# A nanobody against a Chloroflexota thioredoxin family protein

The site on this thioredoxin family protein from a Chloroflexota bacterium spans helix, strand and loop, and it mixes nonpolar side chains with charged ones. A binder has to displace water from such a surface without leaving buried polar groups short of partners.

Target sequence: MRVELLYTDDDPSYMAARQNLVEVLNEDAFETTIQMIAVASEADAAFLAFPGSPTIRIDGEDIYSAGAGSVSMQRRAYPAEDLGSANSTIPGKALIRAALDQARGWSHGRRAGHGQASRPERQ

Starting nanobody (VHH, 116 residues): EVQLVESGGGLVQPGRSLTLSCAASGFLDDNDKIGWYRQAPGKQRELVAAIEGGRPPYADSVKGRFTISRDNAKNSIYLQMNSLRPEDTALYYCAARLIKPWTTYWGQGTQVTVSS

Numbering runs sequentially along each chain and follows no antibody scheme. All structures and binding outcomes here are predictions, with no experiment behind them. Each variant is made from the running best, initially the starting nanobody, which cannot be placed on the target with confidence.

## The binder's CDR loops and their bases

Variant 1 combines G35→Y in CDR1 with A96→M and T104→Y in CDR3, and the predicted effect is unfavorable for binding. All three mutations add bulk, but neither design has a reliable pose, so no contact explains the loss.

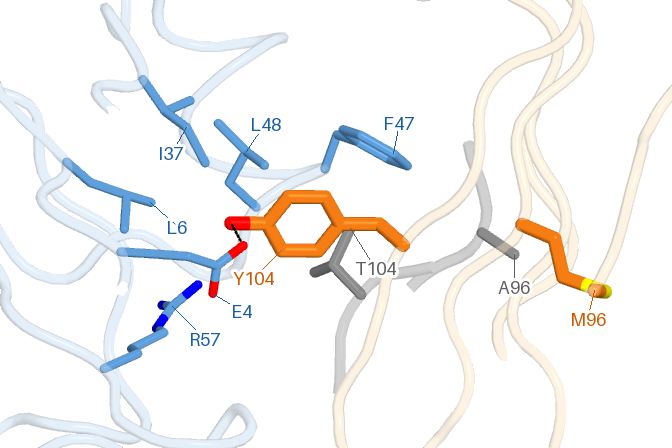
T104→Y and A96→M near target E4, F47, L48 and R57, with old side chains in gray, new ones in orange and target residues in blue. These views use one predicted model apiece and draw its polar contacts as dashes; the description keeps to bonds found in a majority of the models.

Relative to the running best, Y105→D in CDR3 (variant 2) seems to leave predicted complex formation about the same. Trading an aromatic ring for a negative charge does not settle where the nanobody sits.

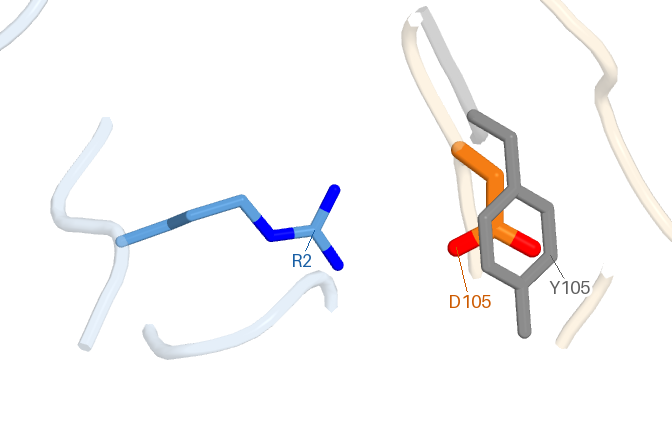
Y105→D beside target R2.

In variant 3, P101→T within CDR3 has a roughly neutral influence on predicted binding. Threonine frees the backbone from the proline ring and adds a hydroxyl, yet the pose stays uncertain.

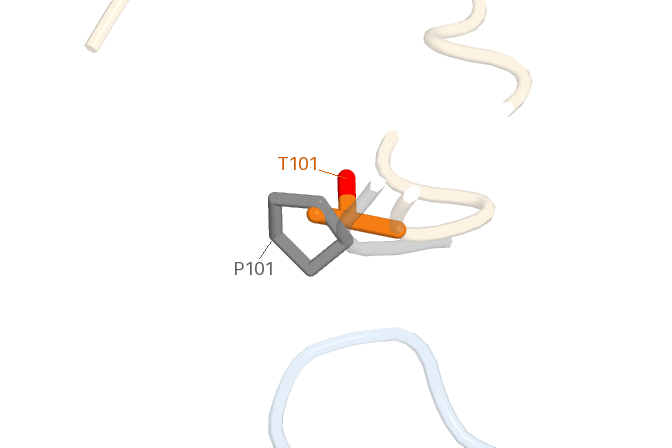
P101→T, with the old binder laid onto the new pose and no target residue near enough to draw.

Variant 4, with G35→Y in CDR1, P57→D in CDR2 and A96→Y in CDR3, makes the modelled interaction weaker. Like variant 1, it enlarges the small residues at binder positions 35 and 96. Crowding is plausible, though there are no dependable contacts to confirm it.

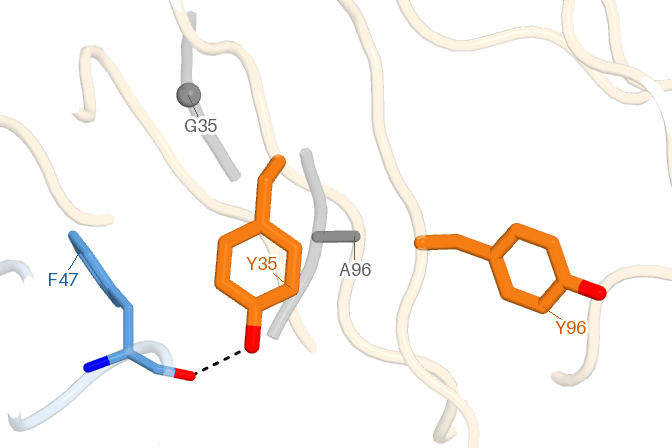
G35→Y and A96→Y with target F47.

With R97→F in CDR3 (variant 5), the predicted complex fares much as before. A flat nonpolar ring replaces a flexible cation, which by itself yields no well-defined binding mode.

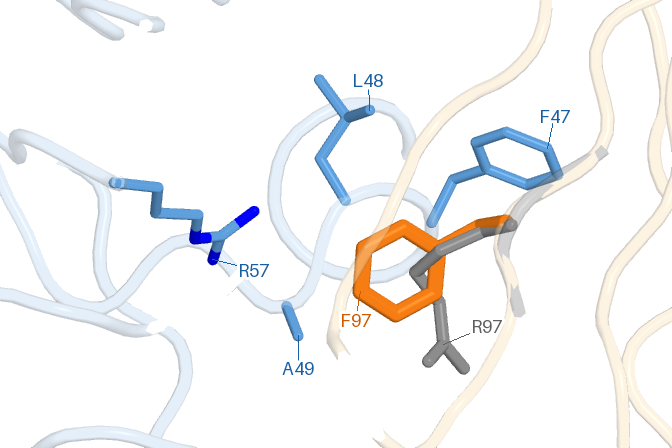
R97→F near target F47, L48, A49 and R57, with the old binder laid onto the new pose.

Variant 6 carries W102→Y in CDR3, and its computed effect is about neutral for binding. The side chain becomes smaller but stays aromatic, and the placement remains unresolved.

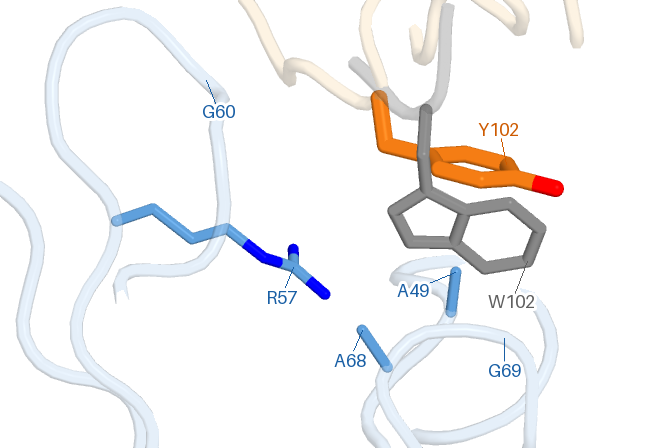
W102→Y among target A49, R57, G60, A68 and G69.

K33→L in CDR1 with P101→Y and W102→Y in CDR3 (variant 7) seems to disfavor complex formation in the prediction. Since W102→Y alone changes little, the cost may lie in the other two mutations or in the combination. There is no trustworthy pose to decide the matter.

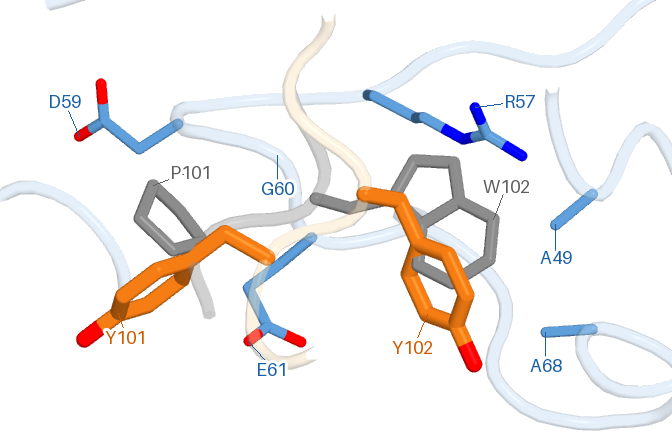
W102→Y and P101→Y near target A49, R57, D59 and G60, with the old binder laid onto the new pose.

On its own, G35→Y within CDR1 (variant 8) disfavors predicted binding. This isolates a mutation shared by variants 1 and 4. Glycine has no side chain, so a tyrosine may take up room needed for packing, although the pose is too uncertain to show this.

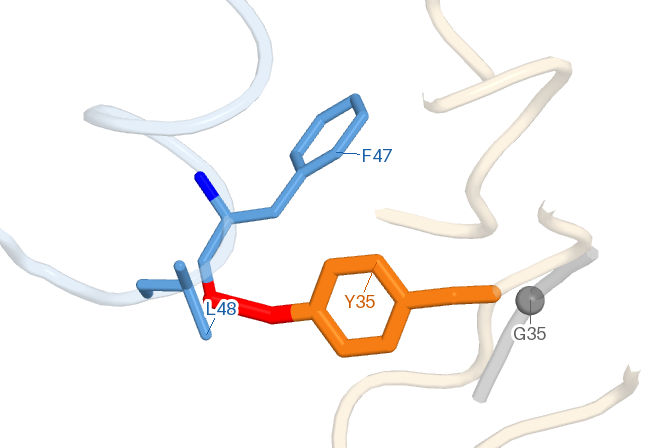
G35→Y near target F47 and L48, with the old binder laid onto the new pose.

A96→P at the base of CDR3 (variant 9) makes the computed interaction weaker, again without reliable contacts. Proline removes a backbone NH and may distort the start of the loop. The variants with methionine or tyrosine here also lose, but both include G35→Y, so they say little about position 96.

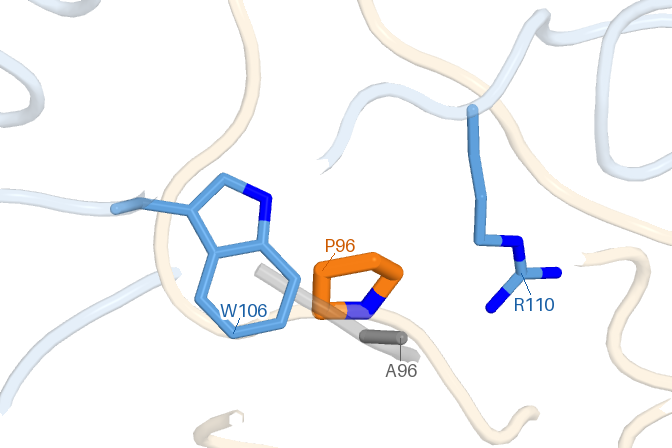
A96→P with target W106 and R110, the old binder laid onto the new pose.

## The middle of CDR3

With P101→G (variant 10), the modelled complex is about as favorable as before. Like threonine, glycine loosens the backbone here without producing a settled pose. The starting nanobody is still the running best.

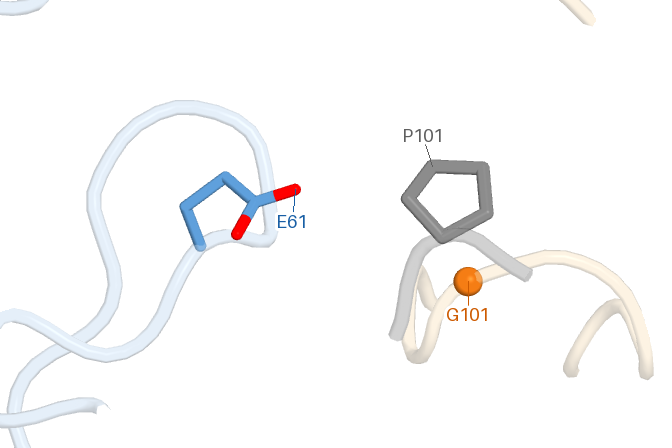
P101→G beside target E61.

Variant 11 introduces T103→L, and the predicted effect is strongly favorable for binding. The nanobody now takes a definite pose, with its L103 lying against target R2, D59 and G60. Although two of these are charged, their methylene groups and the exposed glycine backbone offer a surface that leucine probably covers better than the shorter, polar threonine. This variant becomes the running best.

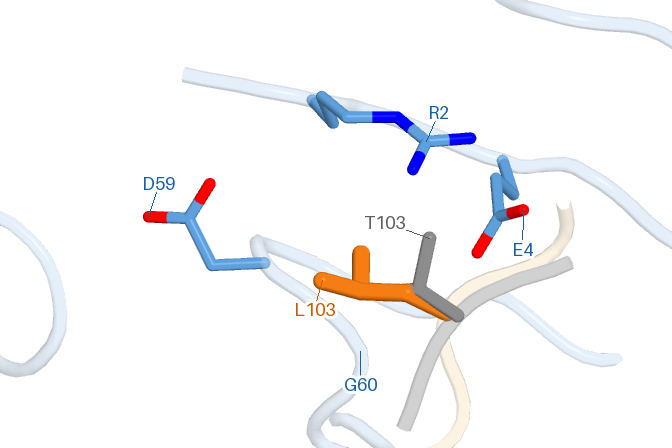
T103→L near target R2, E4, D59 and G60, with the old binder laid onto the new pose.

## Around target F47

Relative to the new running best, A50→F in CDR2 (variant 12) seems to leave predicted complex formation largely unaffected. Both alanine and phenylalanine rest against target F47, while binder R97 loses its contact with target A49. The larger ring reaches no new partner, and the mutation is not kept.

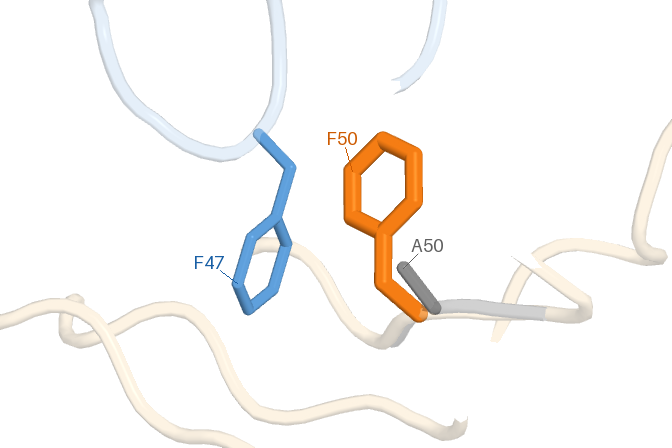
A50→F beside target F47.

K33→N within CDR1 (variant 13) favors predicted binding. Lysine here only leans on target F47, whereas asparagine keeps that contact and adds a hydrogen bond to the F47 backbone. Binder E52 also comes to lie against target F47. The gain plausibly comes from engaging both the ring and the main chain of that residue, and N33 is carried forward.

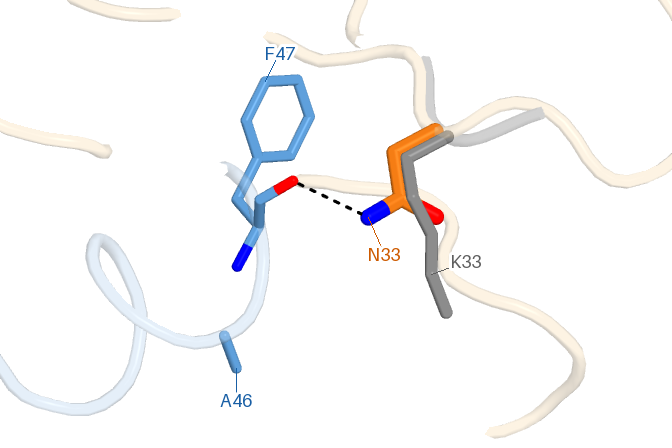
K33→N beside target A46 and F47.

## Where CDR1 and CDR3 meet the target

Variant 14 joins the reversion N33→K to R97→F and P101→T, making the predicted interaction stronger. Binder K33 stays against target F47 and now hydrogen-bonds to the backbone of both A46 and F47, where asparagine reaches only F47. At binder position 97, phenylalanine gives up arginine's hydrogen bond to the target F47 backbone but extends the packing from F47 and L48 to A49, a nonpolar stretch that should suit a ring.

Binder T101 only grazes target D59 and G60, which proline contacts more fully. Binder W102 trades a main-chain hydrogen bond with target G60 for packing against it and loses target G69, while binder E52 leaves target F47. No single mutation can be credited, and all three enter the running best. R97→F and P101→T are each neutral in the starting nanobody, so their value may depend on context.

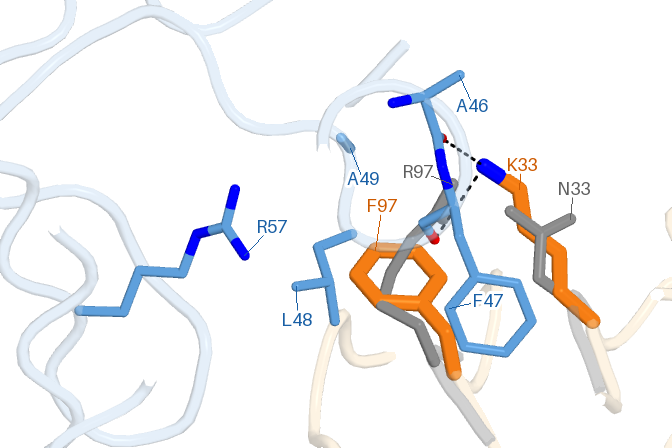
R97→F and N33→K with target A46, F47, L48, A49 and R57.

Owing to T101→V (variant 15), the predicted complex weakens sharply. Valine has nearly the shape of threonine, and both make only glancing contact with target D59 and G60, so local contacts do not explain the drop. Elsewhere, binder K33 loses its hydrogen bond to the target F47 backbone, which may reflect an indirect shift in the loops. T101 stays.

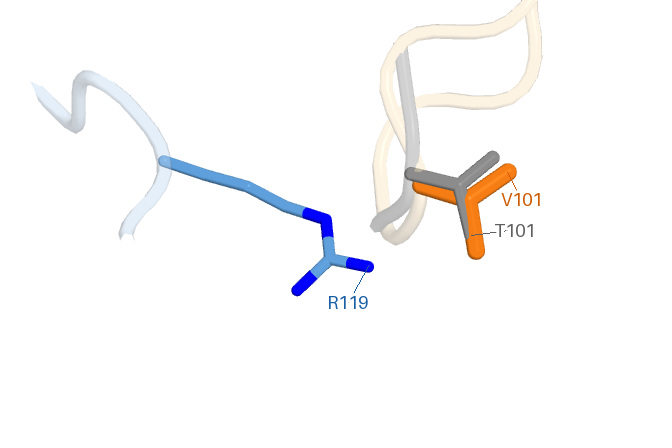
T101→V with target R119.

Variant 16 combines K33→R, I34→A and L103→Y, and the computed effect is strongly unfavorable for binding. The contacts offer no explanation: binder R33 keeps the hydrogen bonds to target A46 and F47, A34 skims target F47 as isoleucine does, and Y103 meets the same residues as leucine. Position 34 usually points into a nanobody's core, so alanine may undermine CDR1, but a poorer fit of arginine or tyrosine is also possible.

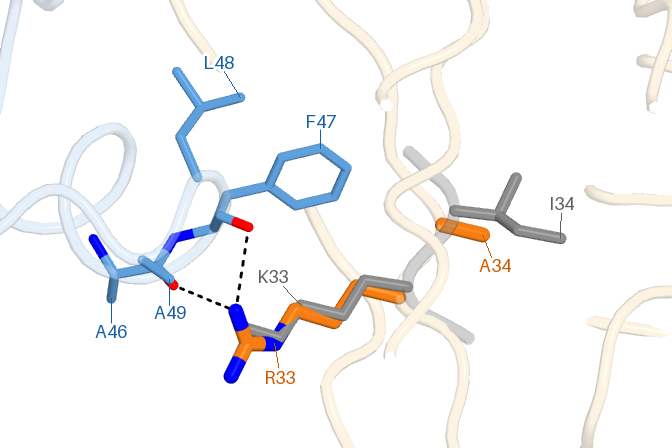
K33→R and I34→A near target A46, F47, L48 and A49.

Relative to the running best, G35→S, I99→L and L103→F together (variant 17) seem to strongly disfavor predicted complex formation. Beforehand, binder G35 lies just within reach of target F47, I99 has no consistent partner, and L103 covers target R2, D59 and G60. Afterwards no reliable pose remains. A side chain at 35 and a ring at 103 each echo earlier losses, but neither is isolated here.

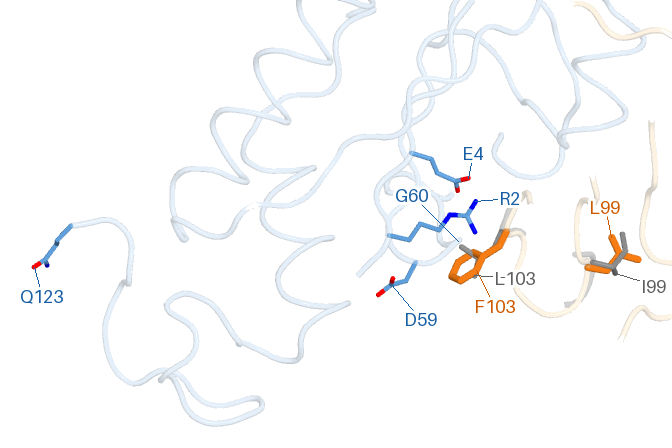
L103→F and I99→L with target R2, E4, D59, G60 and Q123.

In variant 18, the set G35→R, W102→K and Y105→Q greatly disfavors predicted binding. In the running best, binder W102 lies across target A49, R57 and G60, while G35 and Y105 only brush target F47 and R2, respectively. The variant has no dependable pose. Arginine may crowd target F47, and lysine would replace a broad ring with a positive charge near target R57, but these effects cannot be separated.

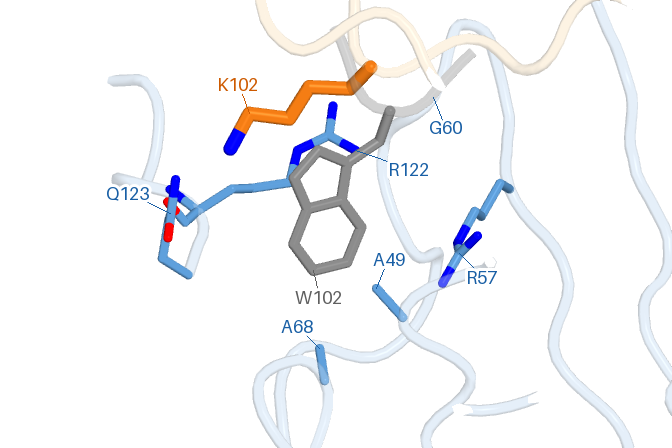
W102→K near target A49, R57, G60 and A68, with the variant laid onto the earlier design's pose.

## The whole interface

The overall best is variant 14, which differs from the start by R97→F, P101→T and T103→L. It is predicted to bind far better than the starting nanobody, and its interface is modelled with confidence.

Final sequence: EVQLVESGGGLVQPGRSLTLSCAASGFLDDNDKIGWYRQAPGKQRELVAAIEGGRPPYADSVKGRFTISRDNAKNSIYLQMNSLRPEDTALYYCAAFLIKTWLTYWGQGTQVTVSS

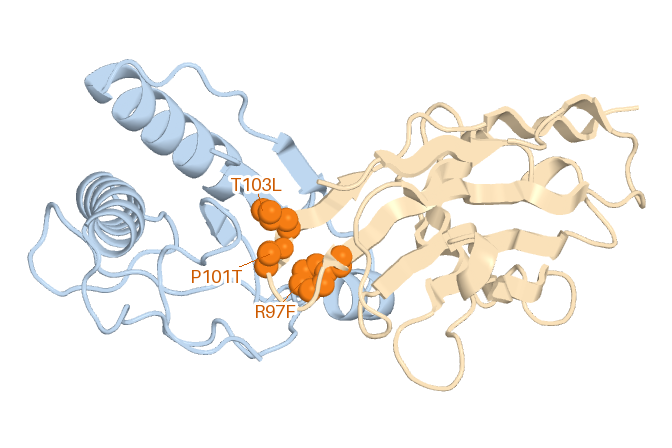
The final complex, with the target in pale blue, the binder in pale orange and the side chains that differ from the start as orange spheres.

The predictions favor a binder that surrounds target F47, here with K33, Y37, A50, A95 and F97. Position 33 suits a polar side chain that can hydrogen-bond to the target backbone, a ring at 97 covers target F47 to A49, and alanine is enough at 50. The framework contributes too: Y37 and Q44 hydrogen-bond to target D44 and D9, respectively, and L47 rests on target A43.

On the neighboring patch, the predictions favor leucine at 103 against target R2, D59 and G60, the only single mutation to give a large gain. Beside it, W102 supplies a broad aromatic face, and T104 hydrogen-bonds to target R2 and E4. Position 101 prefers threonine to valine despite making little contact.

The predictions argue against tyrosine at 35, where every variant that replaces glycine fares worse, and against proline at 96. Aromatic residues at 103, alanine at 34 and lysine at 102 also call for caution, though that evidence comes only from combined mutations.